The target was the sulfur relay protein TusB/DsrH from Marinomonas, and the binder was a nanobody (VHH).

Target sequence: MTLHQINQLSYSNDTESLWQQSLKQGDAVLLIEEAILRLTQVHSTHMTSLEEKHIRLYYLQRDAEAYGIEPSLGQALSDTEWVELTFSAPSHISW

Starting nanobody: QVQLVESGGGMVQPGGSLRLSCAASGFTVRDYYISWVRRAPGKGPEWVSDITSKRGYTYYADSVKGRFTISRDNAKNTLYLQMNSLKPEDTALYYCVKFDLVDGYGGASWGQGTQVTVSS

The two are predicted to dock like this:
């Protein structure tokens, strides 16, 4: 299981392709900073499709509050939970 | 304080059915990914089924697909696992697990669970 941390709404085309193709069933995606905007209705179709593929979606509650959104998918993490998740994940990639 | 209490286990013959319950307190079940996990004698934990945060999509291990159904009653803050067409290999201690953390699969509280025994 790999935790994929995503911090931008959009990376370069090559990086977007790479991180998405790296996902395996049972992996998790953690959205922080600008990437929280991927959970807005305008951008959320791809995130919805990841959940349908059994990819867990996490997001940092502090960043959702900073952008003023209440995501309709994914699981909110506190700062403490974020530290625990990133520290305890068997494999971790920050993109 | 977070608490998950499993119940509904028992002894059944092959082909029988059981419905497990997972009563939750201290958190809202709708807001978390929650799983059923089982431990057969002498084996490590085996994932059985998931329900996703908010949207409530459900997923199943191949070994139980078509026989088991996970569900959630948000008003009662409770998960269920309907188990039909039970087989001896389904014998295990069954737990519901709140996904706080990825490796917190191992950080999740492994309470006593509820025992399911399928035997003739």
């Amino acid at each position: 299981m790999t935790l994929h941390q995503i911090n931008q709404l959009s990376y370069s085309n090559d990086t977007e392709s790479l991180w998405q193709q790296s996902l395996k069933q049972g992996d998790a995606v953690l959205l922080i900073e600008e990437a929280i905007l991927r959970l807005t209705q305008v951008h959320s179709t791809h995130m919805t499709s990841l959940e349908e593929k059994h990819i867990r979606l996490y997001y940092l509650q502090r960043d959702a509050e900073a952008y003023g959104i209440e995501p309709s998918l994914g699981q909110a993490l506190s700062d403490t939970e974020w530290v625990e998740l990133t520290f305890s994940a068997p494999s971790h990639i920050s993109w | 304080q977070v608490q998950l209490v499993e119940s509904g286990g028992g002894m059944v013959q092959p082909g029988g059915s059981l419905r497990l319950s997972c009563a939750a307190s201290g958190f809202t079940v709708r807001d978390y990914y929650i799983s059923w996990v089982r431990r057969a004698p002498g084996k490590g934990p085996e994932w059985v089924s998931d329900i996703t945060s908010k949207r409530g999509y459900t997923y199943y291990a191949d070994s139980v697909k078509g026989r088991f159904t996970i569900s959630r009653d948000n008003a009662k803050n409770t998960l269920y696992l309907q188990m039909n067409s039970l087989k001896p290999e389904d014998t295990a201690l069954y737990y519901c697990v709140k996904f706080d953390l990825v490796d917190g699969y191992g950080g999740a509280s492994w309470g006593q669970g509820t025992q399911v025994t399928v035997s003739s």

The site on the target spanned strand residues R56 to Y59 and Q75 to L77, loop residues including H54 and P71 to G74, and two acidic helical patches, one bearing E51 and E52, the other E81 and E84 beside L85. Numbering is sequential along each chain and follows no antibody scheme. None of these nanobodies was made or assayed; all structures and outcomes were computed.

## Trial 1: R55Y

After R55Y in CDR2, the binder was predicted to hold the target far more loosely than the current lead, the starting design. The arginine had formed salt bridges with target E51 and E52 and rested against L73. Tyrosine cannot supply that positive charge, a likely cause of the loss, though the variant could not be placed reliably.

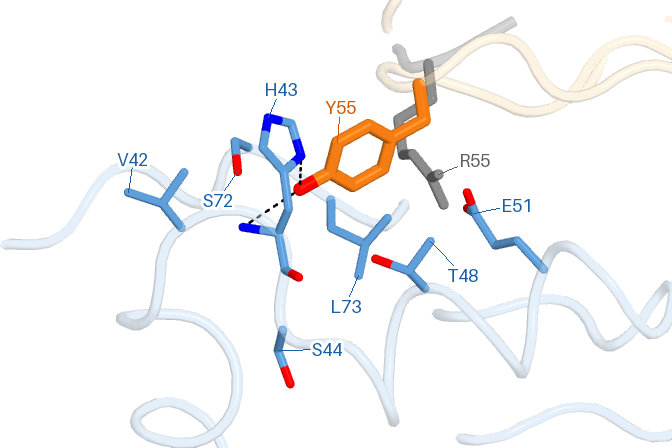
R55Y is shown with the old side chain in gray, the new one in orange, and target residues, including T48, E51 and L73, in blue. Dashes in these pictures mark polar contacts in a single prediction; the text goes by what most predictions agree on, which may be fewer bonds.

## Trial 2: T52K

Relative to the current lead, T52K in CDR2 made the nanobody a poorer predicted binder. The threonine had lain against target E51. Lysine beside a glutamate might seem attractive, but its long chain may not have fitted; no dependable structure emerged to check this.

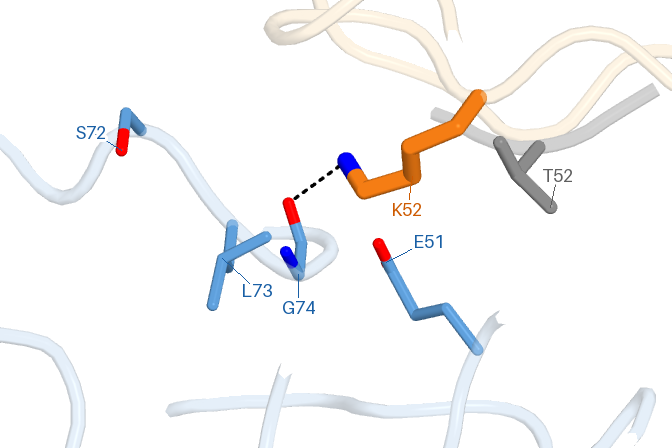
T52K is shown with target E51, S72, L73 and G74.

## Trial 3: R55A

The prediction for R55A: probably a worse binder. Its binding geometry was uncertain, but alanine cannot form salt bridges with target E51 and E52. With a small replacement now failing alongside a large one, lost charge was a likelier common cause than crowding.

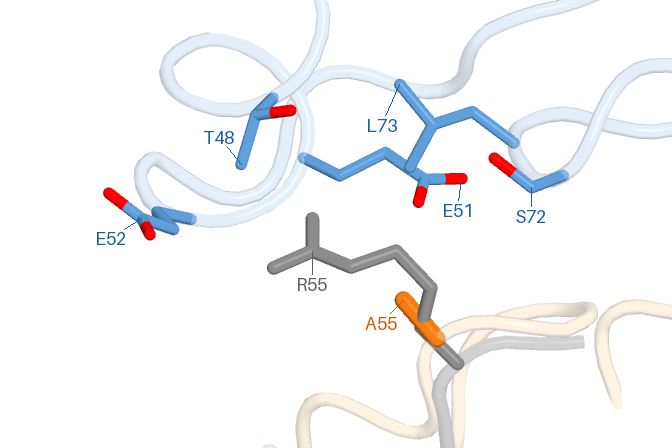
R55A is shown with target T48, E51, E52 and L73.

## Trial 4: R55P

If R55P went ahead, the current lead was expected to remain the better binder. Proline likewise removed the charge that paired with target E51 and E52, and again no trustworthy placement resulted. The starting design stayed in the lead.

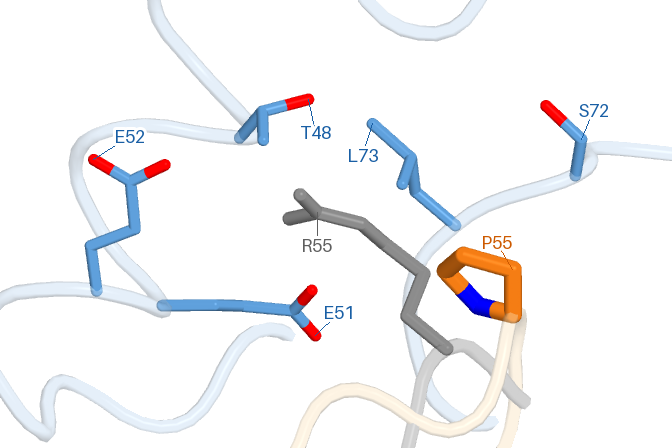
R55P is shown with target T48, E51, E52 and L73.

## Trial 5: D100L

With D100L in CDR3, the binder was predicted to outperform the current lead. The aspartate had only grazed target Y58, Q75 and L77, whereas the leucine's backbone hydrogen-bonded to target R56. Binder S35 also gained a hydrogen bond to R56, while binder Y33 met target Y58 and binder L101 met target M1. Removing a negative charge near an acidic helix may have let the loop settle. D100L was carried forward.

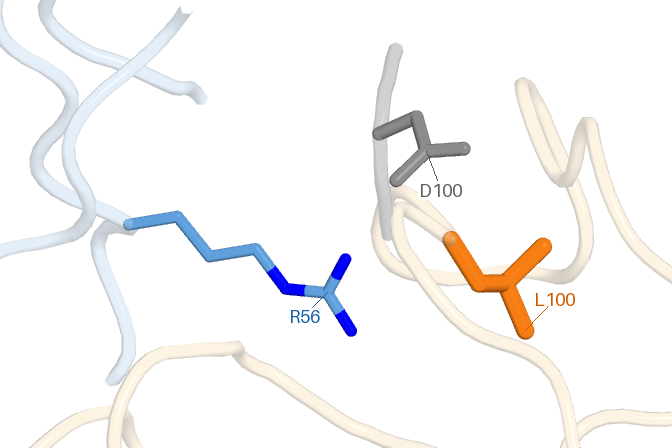
D100L is shown with target R56, the old binder laid onto the new pose.

## Trial 6: V102Q

V102Q in CDR3 left predicted affinity about unchanged. The valine had brushed target R56; glutamine hydrogen-bonded to target H54. Binder F99 gained a backbone hydrogen bond to target R56 but lost contact with E81, and binder L100 reached target E84. New hydrogen bonds may only have repaid the cost of shedding water. The mutation was not kept.

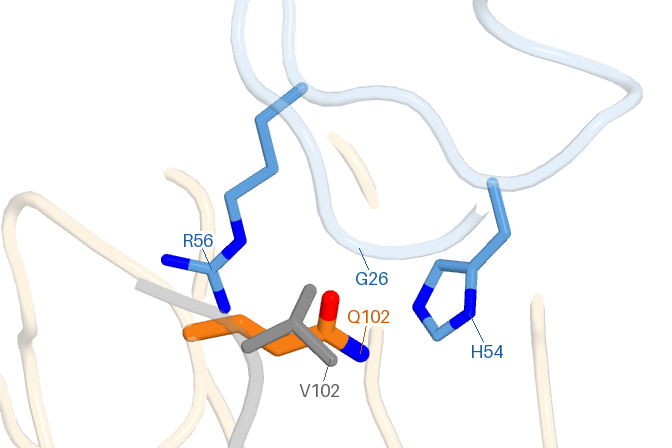
V102Q is shown with target G26, H54 and R56.

## Trial 7: Y33R and F99K

After Y33R in CDR1 and F99K in CDR3, the modelled grip on the target was far looser than the current lead's. Binder Y33 had touched target E51, R56, Y58 and Q75, hydrogen-bonding to E51, to the L57 backbone and, through its own backbone, to Q75. Binder F99 had leaned on target Y58, L77 and E81. Replacing both rings with flexible cations near target R56 plausibly disrupted this network, but the variant's position was unresolved and neither mutation could be blamed alone.

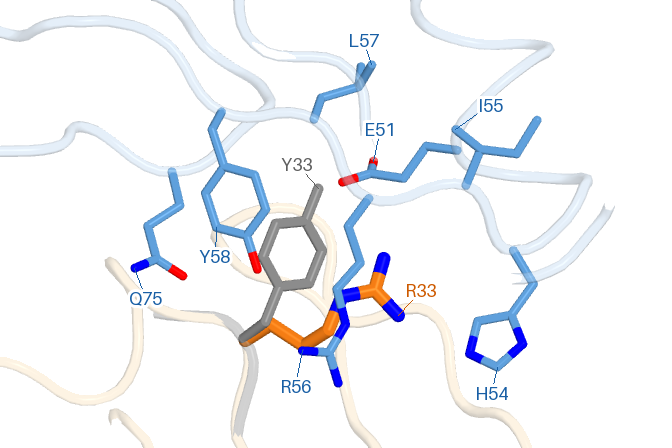
Y33R is shown laid onto the earlier design's pose, with target E51, R56, L57, Y58 and Q75.

## Trial 8: S53P

Compared with the current lead, S53P in CDR2 gave a better predicted binder. Serine had hydrogen-bonded to the target G74 backbone and touched Q75; proline nestled against both without that bond. Binder K54 lost its hydrogen bond to the target P71 backbone, and contact with target E81 passed from binder F99 to L100. Proline restricts backbone motion, so a loop already shaped for binding may have outweighed the lost bonds. S53P was kept.

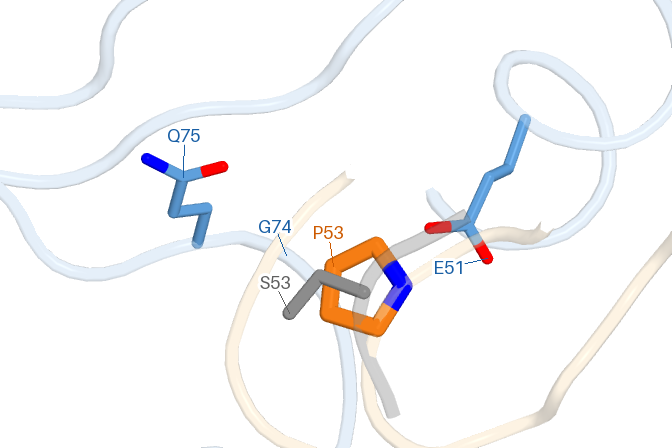
S53P is shown with target E51, G74 and Q75.

## Trial 9: Y32L and Y57F

The computed verdict on Y32L in CDR1 with Y57F in CDR2: probably a neutral change. Leucine preserved the contact with target Q75. Phenylalanine touched target T48 and E51 as well as the original partner, E52, while binder L100 lost touch with target E81. Neither tyrosine hydroxyl seemed essential, and the lead stood.

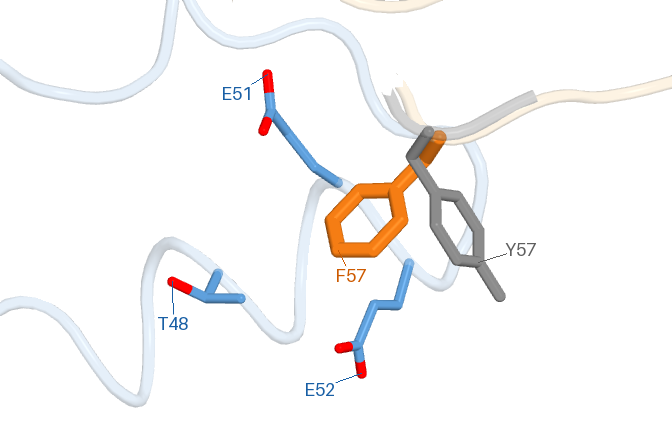
Y57F is shown with target T48, E51 and E52.

## Trial 10: F99A

If F99A was made in CDR3, the current lead was expected to be outperformed. By now the ring only skimmed target R56, Y58 and Q75. With alanine there, the backbones of binder A99 and L100 both hydrogen-bonded to target R56, suggesting that an underused bulky group had obstructed the main chain's approach. F99A joined the lead.

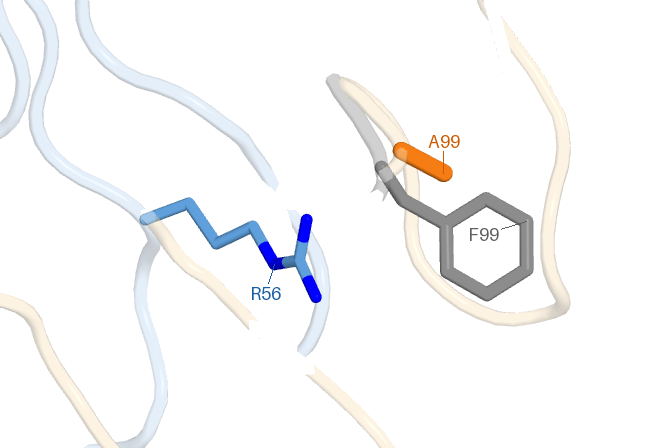
F99A is shown with target R56.

## Trial 11: L101G

With L101G in CDR3, the binder roughly matched the current lead in predicted affinity. Leucine's contacts with target M1, L85 and S88 gave way to hydrogen bonds from the glycine backbone to target R56 and Y58, while binder L100 lost its bond to R56. The trade apparently balanced, and leucine stayed.

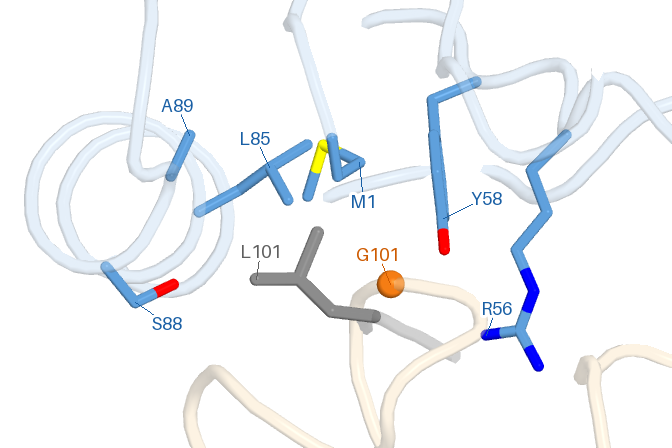
L101G is shown with target M1, R56, Y58, L85 and S88.

## Trial 12: Y57N and L101Y

Together, Y57N and L101Y kept computed affinity about level. In CDR2, asparagine exchanged contact with target E52 for a hydrogen bond to E51, and binder R55 lost contact with target T48. In CDR3, tyrosine retained leucine's partners, added target A28 and A89, and hydrogen-bonded to the L85 backbone. Gains and losses may have cancelled; neither mutation was adopted.

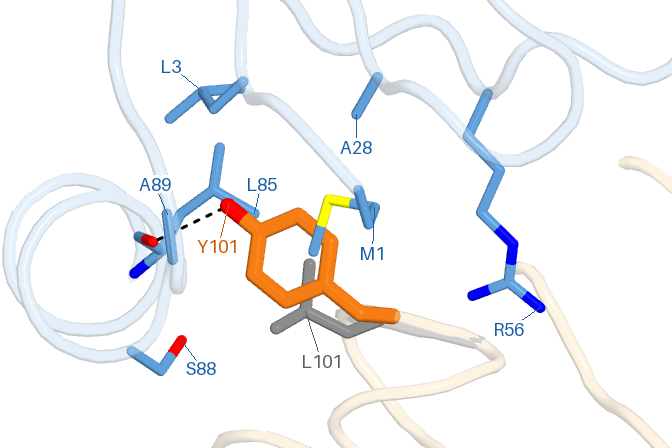
L101Y is shown with target M1, A28, L85, S88 and A89.

## Trial 13: G104N

After G104N in CDR3, the binder was predicted to hold on about as tightly as the current lead. Glycine had made no lasting contact, whereas asparagine hydrogen-bonded to the target S88 backbone. Competition from water probably made such a peripheral bond worth little. Glycine was retained.

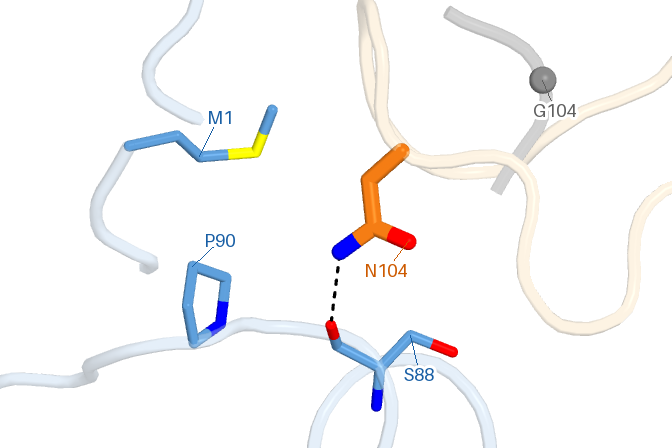
G104N is shown with target M1, S88 and P90, the old binder laid onto the new pose.

## Trial 14: T52S and Y59L

Relative to the current lead, T52S and Y59L in CDR2 made a better predicted binder. Serine only lightly met target E51, where threonine had sat snugly. Leucine kept the tyrosine's contact with target H54 but gave up its contact with E52 and its hydrogen bonds to the E51 and E52 backbones. Binder Y33 gained contact with target E51, and binder L100 lost its backbone bond to target R56. Smaller side chains may have eased the fit, but the contacts did not clearly explain the gain. Both mutations were carried forward, their separate effects unknown.

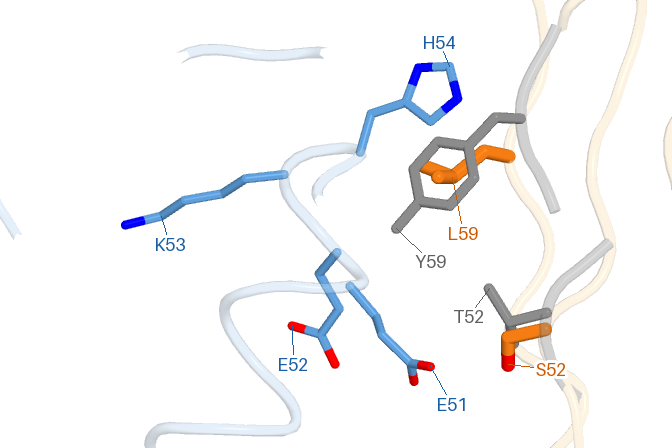
Y59L and T52S are shown with target E51, E52, K53 and H54.

## Trial 15: V102I

The prediction for V102I in CDR3: probably neutral. Both side chains lay against target H54 and R56, so the extra carbon found no new partner, and binder D50 lost its hydrogen bond to target H54. Valine stayed.

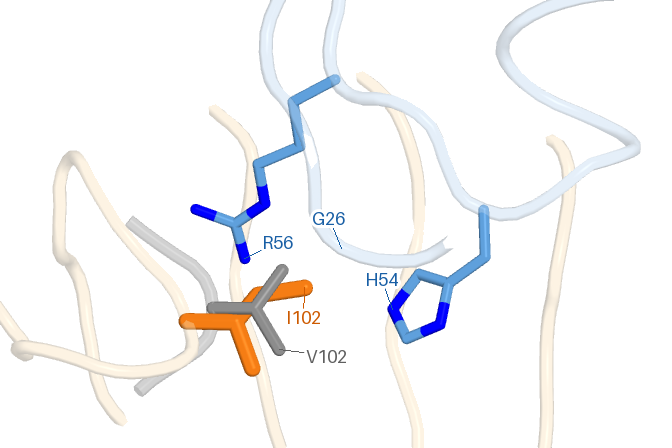
V102I is shown with target G26, H54 and R56.

## Trial 16: Y32H

If Y32H went ahead in CDR1, the current lead was expected to be matched as a binder. Histidine rested on target Q75 as tyrosine and leucine had, suggesting an undemanding contact. The lead was unchanged.

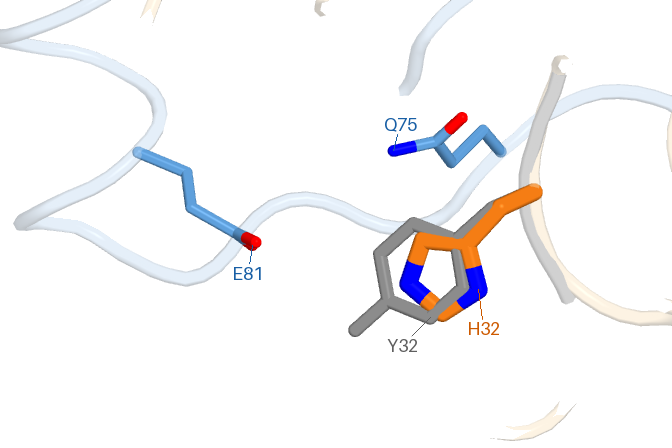
Y32H is shown with target Q75 and E81.

## Trial 17: Y57A and L100D

With Y57A and L100D in place, the binder was predicted to underperform the current lead. In CDR2, alanine lost the contact with target E52 and scarcely reached E51. In CDR3, aspartate kept the backbone hydrogen bond to target Y58 but lost leucine's packing against Y58, E84 and L85. Repulsion from the acidic helix would agree with trial 5, although Y57A may also have contributed. Both were dropped.

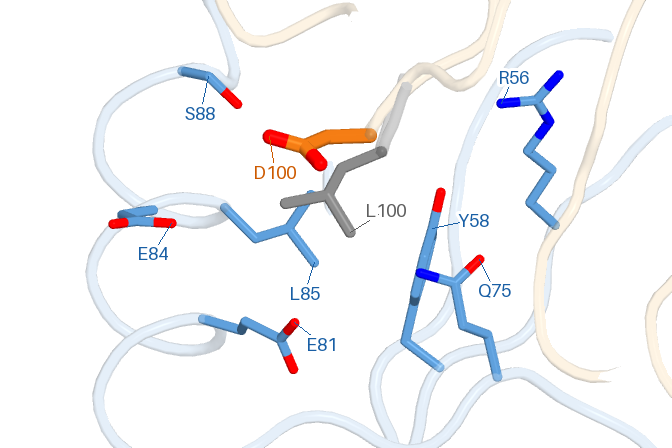
L100D is shown with target Y58, E81, E84 and L85.

## Trial 18: Y33H and L100I

Y33H and L100I together lowered predicted affinity sharply. In CDR1, histidine preserved most of tyrosine's interactions but lost both the hydrogen bond and the packing with target E51. In CDR3, isoleucine lost contact with target E84, while binder L101 gained a backbone bond to target R56 and left S88. The shorter ring's failure to reach E51 was a plausible cause, but isoleucine's branching could also have mattered. Neither was kept.

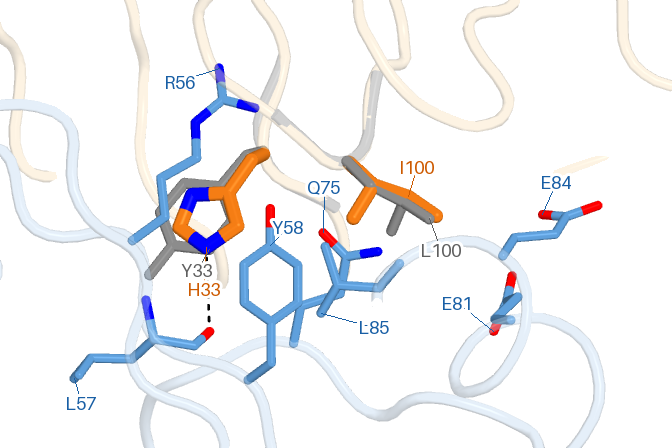
Y33H and L100I are shown with target R56, L57, Y58, Q75, E84 and L85.

## The final design and its lessons

The best design came from trial 14. It carried T52S, S53P, Y59L, F99A and D100L, and was predicted to bind far better than the start.

Final nanobody: QVQLVESGGGMVQPGGSLRLSCAASGFTVRDYYISWVRRAPGKGPEWVSDISPKRGYTLYADSVKGRFTISRDNAKNTLYLQMNSLKPEDTALYYCVKALLVDGYGGASWGQGTQVTVSS

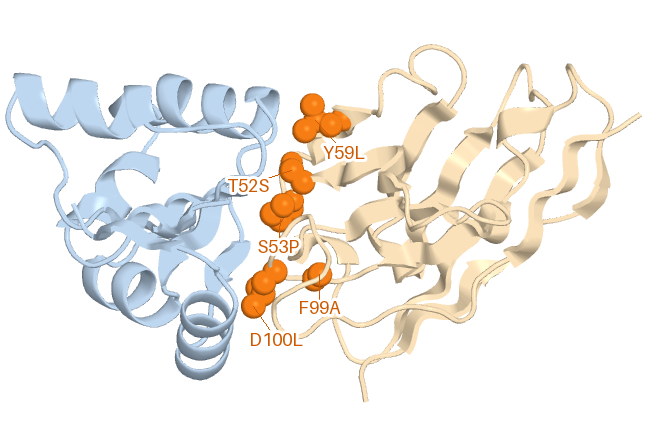
The whole final complex is shown with the target in pale blue, the binder in pale orange, and side chains that differ from the start as orange spheres.

The predictions favored arginine at binder position 55, facing target E51 and E52, and tyrosine at 33, bridging target E51 and the strands, although Y33 was only changed in paired mutations. Binder D50, which formed a salt bridge with target R56, and binder K54, which hydrogen-bonded to target Y59 and G74, also supported the modelled interface but were never varied.

In the binder's CDR3, the predictions favored a small residue at 99, letting the backbone reach target R56, and leucine at 100 against target Y58 and L85. In CDR2, they favored proline at 53 and the combination of serine at 52 with leucine at 59. Binder positions 32, 101, 102 and 104 tolerated the changes tried, as did 57 in the pairs containing phenylalanine or asparagine, but extra contacts there brought no clear gain. The changes to avoid, by these predictions, were removing the charge at 55, placing lysine at 52 or aspartate at 100, and probably replacing the tyrosine at 33.